# Editing a minibinder against caffeoyl-CoA O-methyltransferase

Target, caffeoyl-CoA O-methyltransferase from Rhabditomorpha: MIGAPEVLSFGQNFIRSFHGKRVLDIGTFTGASALAWALAVPDDGEVYALDIDHTNYRTFGIPIISKCQKTFQKIKAVEAPALETLDKLIADGQAGTFDFAFIDADKENYSNYYDRVVTLLRSGGVVFLDNCLWGGRVTKPETRVDPASVAIHAANEKIFQDNRTHSALLNLGDGTHVAFKI

Starting binder, 73 residues: MSRRERYFEEIVEAARGLLRAIPKRSGDDKDDRRKMKREIKFLKRQAEELADEMEEEERERDRDRRRRRRRRR

Backbone model:
Amino acid sequence: MIGAPEVLSFGQNFIRSFHGKRVLDIGTFTGASALAWALAVPDDGEVYALDIDHTNYRTFGIPIISKCQKTFQKIKAVEAPALETLDKLIADGQAGTFDFAFIDADKENYSNYYDRVVTLLRSGGVVFLDNCLWGGRVTKPETRVDPASVAIHAANEKIFQDNRTHSALLNLGDGTHVAFKI
Amino acid sequence: MSRRERYFEEIVEAARGLLRAIPKRSGDDKDDRRKMKREIKFLKRQAEELADEMEEEERERDRDRRRRRRRRR
């Protein structure tokens, strides 16, 4: 789905303002979001770019991003189902070690991604979930009829009730759900 | 043309080439094509910041060369 440039700029400024170093980018696509985070983290920062299929990243993102080795080397691309990668990071003892996360992958898994991300974030870390208004379809039962809008609504409700985070659903892009881990 | 301007132009030219390469096939997922175009345009808008980073890379290599020359004494 469409990520607005303003969402990426906003996320960059969050990362810069609290000096984030370790980032999860869930849903790589062309690599635009991965680049945004790589530009915002310091030279020793890391961006884990997760996607089941990195064809678009290799075709469109890498030719541009790799022109700068400093920036390119920060991006750790992992081509696998993102839930498997997130579970492996947790099993490898990396809970509580990430500063920022961006979720812009298959909407049906938003709740599942959120749970892993909250586990992986440090106290004071933040996750952005993109497209959480879905053109407004999530706001009414009569428009919330496709699997994606049902899943986004369920994720929004889960996040609102989650006592592990403080959250707000912002009217930025197509709705950005922002949750800060306590 | 400065080194930074040359880096910037290289990035913009690469992005333009990629925009021309996006498949135009009928029946493709139109949402994916639109997302791809927007993201390549975002990559292009980051060209100034990437050019800045490339220039800083060059400066760091120069500083490293100077440090090695001083250590030879």
């Amino acid at each position: 789905m469409i990520g607005a440039p303003e969402v990426l700029s906003f996320g960059q400024n969050f990362i810069r303002s609290f000096h984030g170093k370790r980032v999860l980018d869930i849903g790589t696509f062309t690599g635009a979001s991965a680049l945004a985070w790589a530009l915002a983290v310091p030279d020793d920062g890391e961006v884990y770019a997760l996607d089941i299929d990195h064809t678009n990243y290799r075709t469109f993102g890498i030719p541009i991003i790799s022109k700068c080795q400093k920036t390119f080397q920060k991006i750790k691309a992992v081509e696998a189902p993102a839930l498997e990668t997130l579970d492996k990071l947790i099993a490898d003892g990396q809970a509580g070690t990430f500063d920022f996360a961006f979720i812009d992958a298959d909407k049906e898994n938003y709740s599942n991604y959120y749970d892993r991300v909250v586990t992986l974030l440090r106290s004071g870390g933040v996750v952005f979930l993109d497209n959480c208004l879905w053109g407004g379809r999530v706001t009414k039962p009569e428009t919330r009829v496709d699997p994606a809008s049902v899943a986004i609504h369920a994720a929004n409700e889960k996040i609102f009730q989650d006592n592990r985070t403080h959250s707000a659903l912002l009217n930025l892009g197509d709705g950005t759900h922002v949750a800060f881990k306590i | 043309m400065s080194r930074r301007e040359r880096y910037f132009e290289e990035i913009v030219e690469a992005a333009r080439g990629l925009l021309r390469a996006i498949p135009k096939r009928s029946g493709d997922d139109k949402d994916d094509r639109r997302k791809m175009k927007r993201e390549i345009k975002f990559l292009k808008r980051q060209a100034e910041e990437l050019a800045d980073e490339m220039e800083e890379e060059e400066r760091e290599r120069d500083r490293d060369r100077r440090r090695r020359r001083r250590r030879r004494r």

The binder's second helix lies along a largely hydrophobic stretch of the target that includes F29, A32, L39, F60 and I64. Target D104 sits near one end, and the target's K67 to K70 segment near the other. The binder's first helix also reaches target F60 and I64.

All structures and outcomes here are computed, and none has been tested experimentally. Each mutant is built from the best design so far and compared with it. Residues belong to the binder unless marked as the target's.

## M36F/Q46K

Q: M36 touches target F29, T30 and F60, while Q46 lies against target L35 and L39. What do an aromatic ring and a positive charge do here?

A: The pair is expected to reduce affinity, so the starting design stays. F36 trades target T30 for N56. K46 hydrogen-bonds to target Q12 but leaves both leucines, which may cost more than the bond returns.

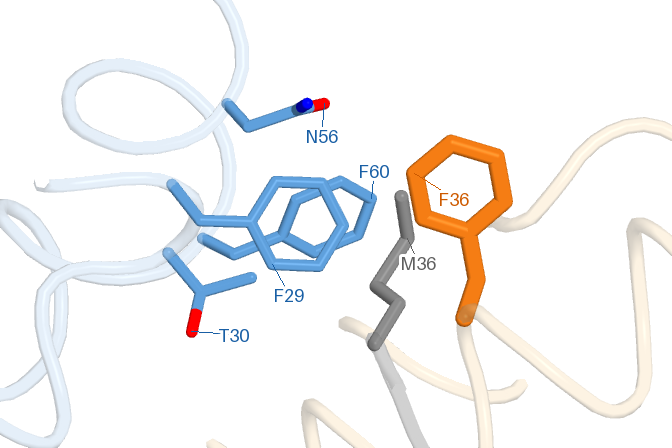
M36F beside target F29, T30, N56 and F60, with the old side chain gray, the new one orange and target residues blue. Dashes in these pictures mark polar contacts in a single prediction; the text counts only contacts that most of the models share.

## E10R/D32H/E57A

Q: E10 grazes target K67, D32 grazes target F29, and E57 hydrogen-bonds to the backbone of target Q69 and K70. What follows from replacing these acids?

A: This is expected to reduce affinity greatly, and no reliable binding geometry emerges. Alanine cannot make E57's side-chain hydrogen bonds, a plausible cause, though the edits are not separated.

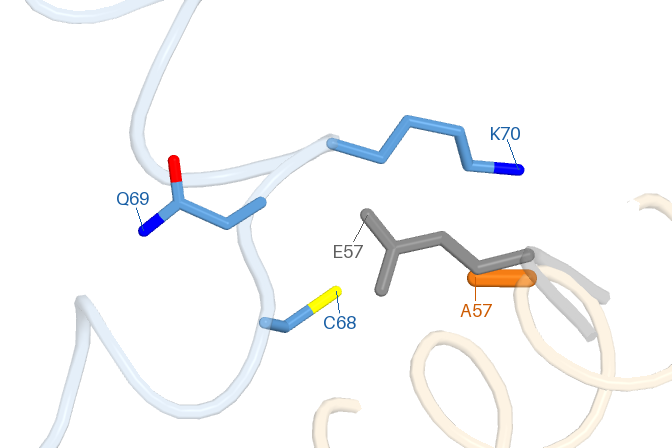
E57A with target C68, Q69 and K70.

## L18V/F42L

Q: L18 contacts target F60 and I64, and F42 covers target P5, L8, A32 and A36. How do smaller hydrophobic residues fare?

A: They are expected to reduce affinity. V18 swaps target I64 for P63, L42 misses target A36, and K35 loses its salt bridge to target D104. The smaller side chains probably cover this surface less well.

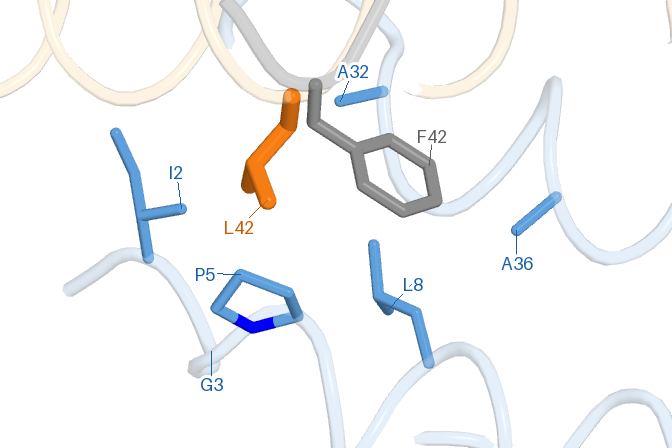
F42L with target P5, L8, A32 and A36.

## A15M/I40L

Q: A15 only brushes target I64, and I40 rests on target F60. What do methionine and leucine bring?

A: The mutant is expected to reduce affinity. M15 reaches target I64, but L40 and M36 both lose target F60. Looser packing around that ring may outweigh the gain.

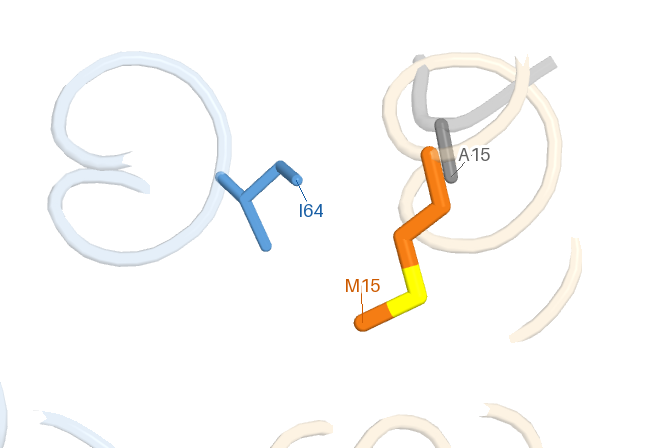
A15M with target I64.

## M36L/R45Q/E49Q

Q: M36 meets target F29, T30 and F60, R45 skims target P5, and E49 forms a salt bridge with target R16. What happens with leucine and two neutral amides?

A: The combination is expected to enhance affinity and becomes the best design so far. L36 keeps both aromatic partners, Q45 settles against target P5, and Q49 hydrogen-bonds to target Q12 and R16. Unedited Q46 gains hydrogen bonds to the backbone of target A32 and A36. This network may outweigh the salt bridges lost at positions 35 and 49, but no edit can be credited alone.

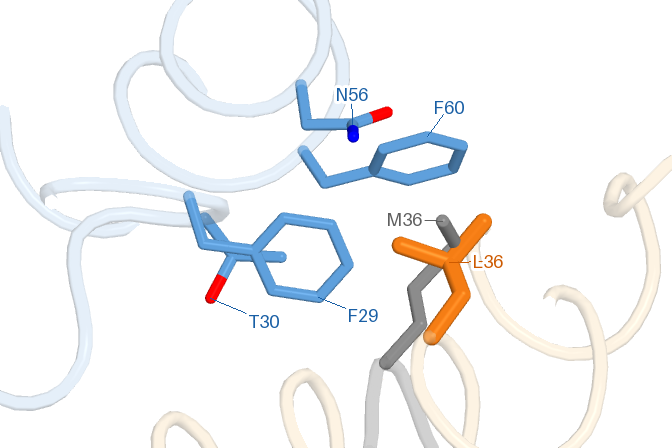
M36L with target F29, T30, N56 and F60.

## I22M/Q45H

Q: I22, in a loop, touches target F60, and Q45 touches target P5. Do these replacements matter?

A: They are expected to reduce affinity. Both new residues keep the same partners, and F42 even gains target A32, so the contacts do not explain the result.

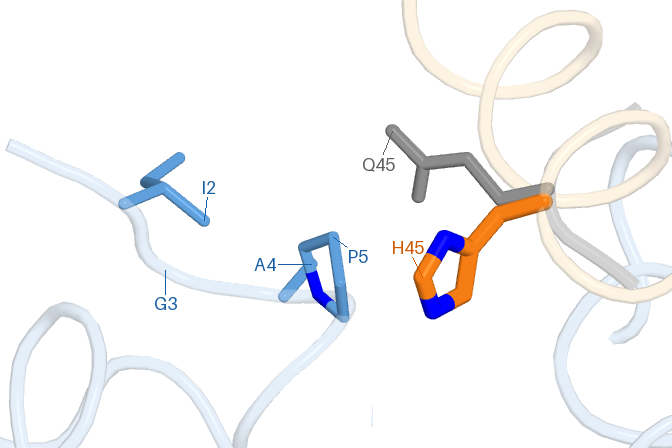
Q45H with target residues I2 to P5.

## E10S/L36A

Q: E10 now forms a salt bridge with target K67, and L36 sits against target F29 and F60. What does shortening both do?

A: It is expected to reduce affinity sharply. S10 offers target K67 a hydrogen bond in place of the charge pair, while A36 hardly reaches target F29 and loses F60. A methyl group seems too small to span those rings.

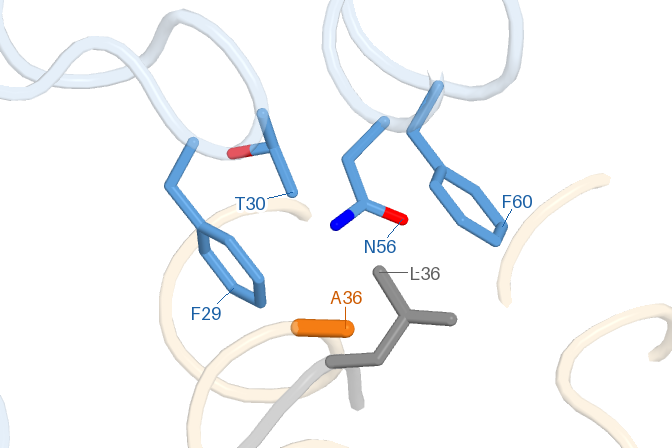
L36A with target F29, T30, N56 and F60.

## E10K/A15D/F42Q

Q: E10 pairs with target K67, A15 lies near target I64, and F42 contacts target P5. How do lysine, aspartate and glutamine fit?

A: They are expected to reduce affinity greatly, leaving the binder without a dependable placement. K10 could repel target K67, and the other edits put polar groups beside nonpolar surface.

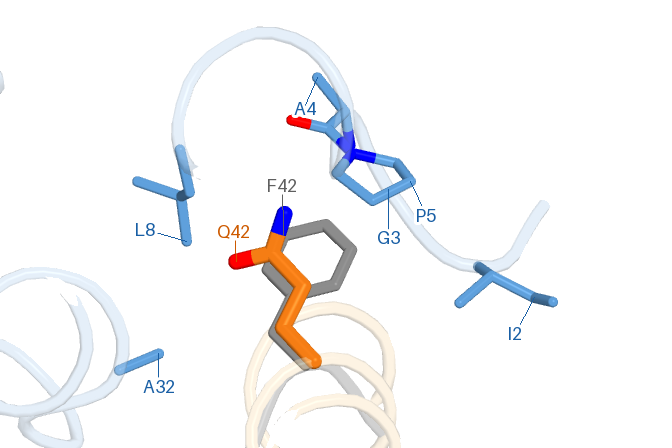
F42Q with target P5, L8 and A32.

## L43R/E60T

Q: L43 nestles among target A32, I64 and I65. E60 pairs with target K70 but lies near the like-charged target D43. What comes of changing both?

A: The edits are expected to reduce affinity severely, and the complex cannot be modelled with confidence. Burying arginine in a hydrophobic patch is a likely cost, and threonine cannot keep the salt bridge.

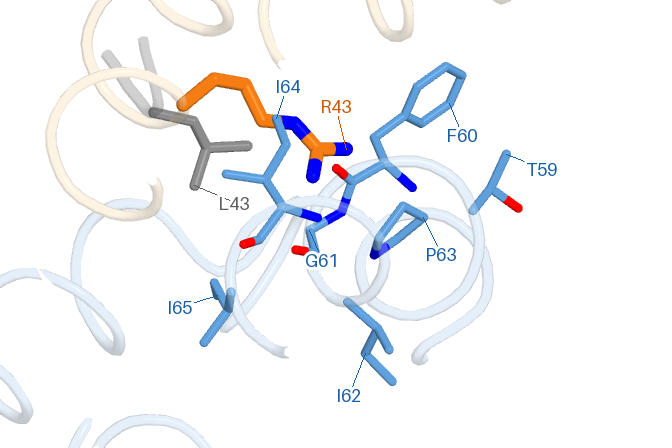
L43R laid onto the earlier design's pose, with target F60, I64 and I65.

## K35R/E39Y

Q: K35 leans on target F29, and E39 touches target F29 and T30 near the acidic target D104. What do larger side chains do?

A: They are expected to reduce affinity greatly, with no trustworthy docking. Tyrosine removes a possible charge repulsion, but the added bulk may crowd this target loop.

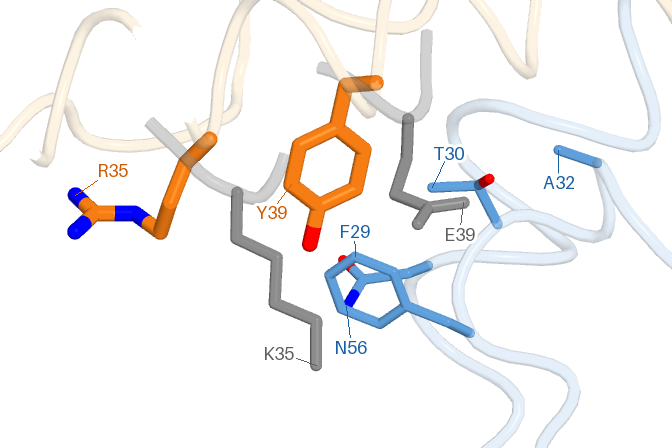
K35R/E39Y laid onto the earlier design's pose, with target F29, T30, A32 and N56.

## K35Y/L36I/E57I

Q: K35 and L36 share target F29, L36 also meets target F60, and E57 bonds to the target backbone at Q69 and K70. How does a more hydrophobic set perform?

A: It is expected to reduce affinity substantially. Y35 and I36 keep their partners, but I57 merely touches target K70, and E60 loses its salt bridge there. The missing polar anchoring is the likeliest explanation.

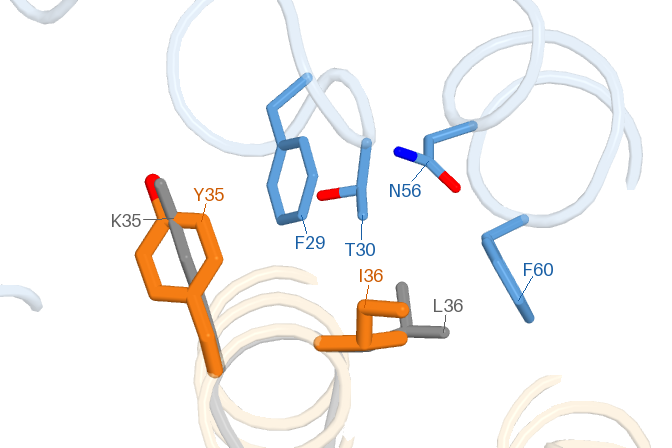
K35Y/L36I with target F29, T30, N56 and F60.

## E10Y/E53H

Q: E10 and E53 form salt bridges with target K67 and K70, respectively. Can rings take their places?

A: The swap is expected to reduce affinity greatly, and the binder's position becomes uncertain. Both lysines lose an acidic partner, which suggests that charge pairing matters here.

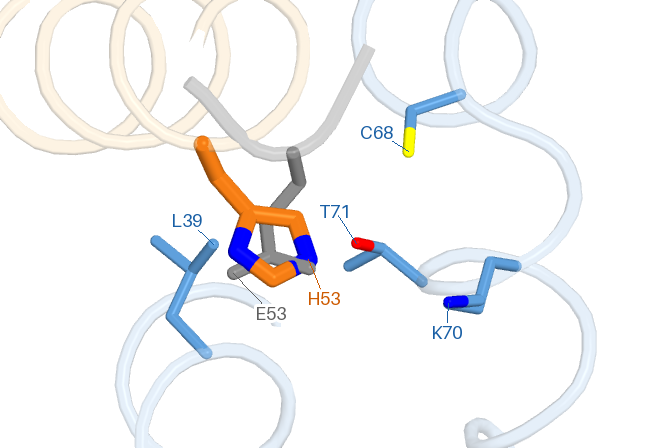
E53H with target L39, C68, K70 and T71.

## L18W/K35I/M54Y

Q: L18 contacts target F60 and I64, K35 target F29, and M54 target K67 and C68. What do tryptophan, isoleucine and tyrosine change?

A: They are expected to reduce affinity markedly. I35 and Y54 keep their partners and W18 reaches target T30, but the binder shifts, and I22, L36 and I40 all leave target F60. The bulky tryptophan may displace them.

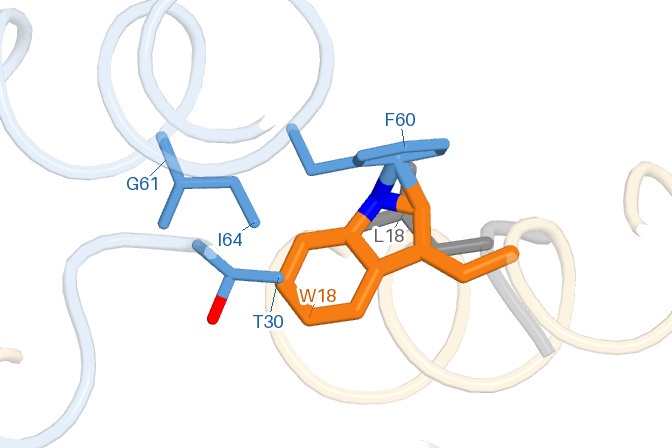
L18W with target T30, F60, G61 and I64, the old binder laid onto the new pose.

## L43F/Q46N/E57L

Q: L43 sits against target A32, I64 and I65, while Q46 and E57 hydrogen-bond to the target backbone. What is the effect of reshaping all three?

A: This is expected to reduce affinity greatly, and no convincing complex results. Phenylalanine may be too large, asparagine may fall short, and leucine's side chain cannot hydrogen-bond.

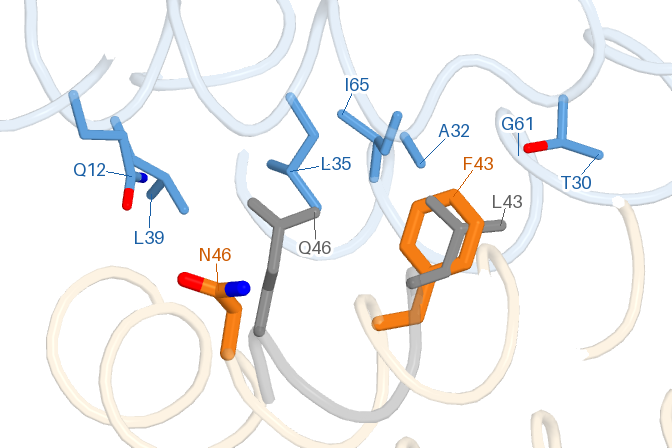
L43F/Q46N with target A32, L35, L39 and I65.

## Q45H/M54F/E57D

Q: Q45 touches target P5, M54 lies along target K67 and C68, and E57 bonds to the backbone just beyond. How do two rings and a shorter acid fare?

A: They are expected to reduce affinity steeply. H45 and F54 make only glancing contact. D57 touches target K70 without the backbone bonds, and E53 loses its salt bridge. Position 57 appears to need reach as well as charge.

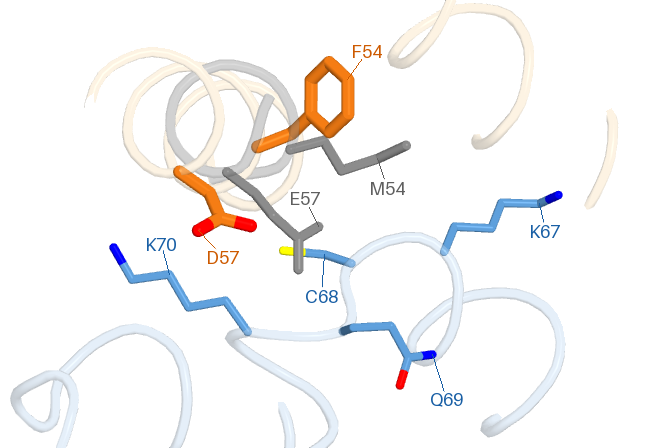
M54F/E57D with target K67, C68, Q69 and K70.

## I40L/E53S/M54Y

Q: I40 meets target F60, E53 pairs with target K70, and M54 contacts target K67 and C68. What results from these edits?

A: The mutant is expected to reduce affinity greatly. L40 keeps target F60, but S53 and Y54 make no lasting contact, and Q46 loses its backbone hydrogen bonds. Releasing this end probably unsettles the rest of the helix.

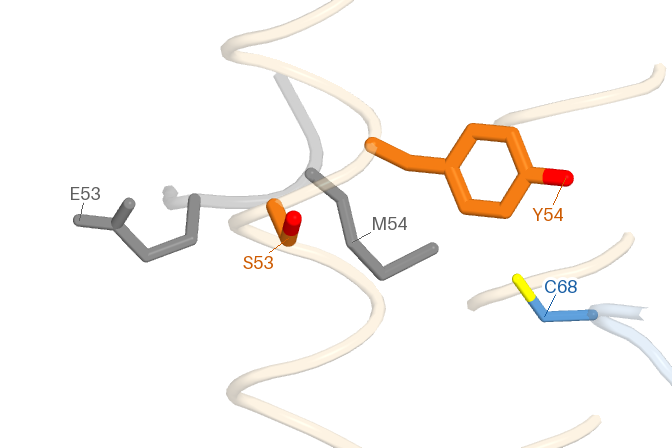
E53S/M54Y with target C68, the old binder laid onto the new pose.

## L18Q/E58Q

Q: L18 rests against target F60 and I64, while E58 has no consistent target partner. What does glutamine do at each?

A: The pair is expected to enhance affinity and becomes the best design so far. Q18 gives up target I64 but still touches target F60 and hydrogen-bonds to its backbone, while I22 loses that contact. The new bond is a plausible reason, although Q58, still without a partner, could help by changing the binder's charge.

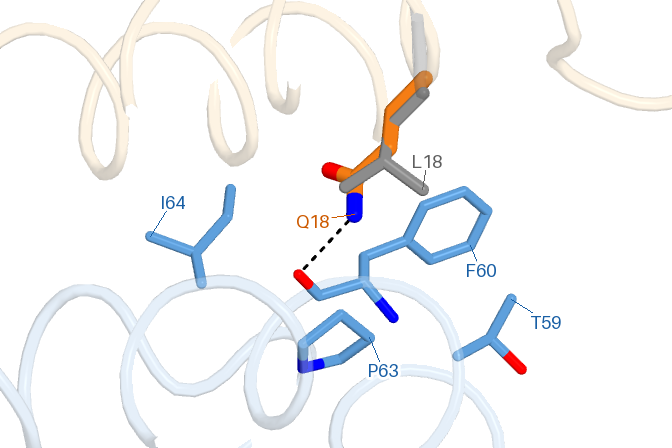
L18Q with target T59, F60, P63 and I64.

## What this target wants from a binder

The best design overall carries L18Q/M36L/R45Q/E49Q/E58Q. Its interface is confidently modelled, and the edits are expected to enhance affinity greatly over the start.

Final sequence: MSRRERYFEEIVEAARGQLRAIPKRSGDDKDDRRKLKREIKFLKQQAEQLADEMEEEQRERDRDRRRRRRRRR

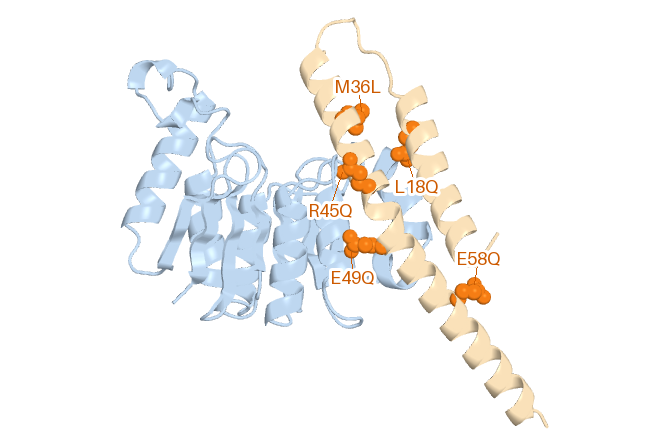
The whole final complex, with the target pale blue, the binder pale orange and side chains that differ from the start as orange spheres.

Since every mutant combines edits, preferences at single positions are inferences. The predictions favor medium-sized aliphatic residues at the center: L36 and I40 at the target's F29 and F60 patch, and L43 and L50 around target I64. They also favor keeping F42 by target P5 and flexible M54 along target K67 and C68.

Around this core, they favor glutamines that both pack and hydrogen-bond: Q18 to the backbone of target F60, Q46 to that of target A32 and A36, and Q49 to target Q12 and R16. Near the target's lysines they favor glutamates, with E10 by target K67, E53 and E60 paired with target K70, and E57 long enough to reach the backbone of target Q69 and K70.

The predictions argue against removing or shortening those acids, burying a charge at 43, shrinking 36 to alanine, or placing aromatic rings at 18, 36, 39, 43 or 54.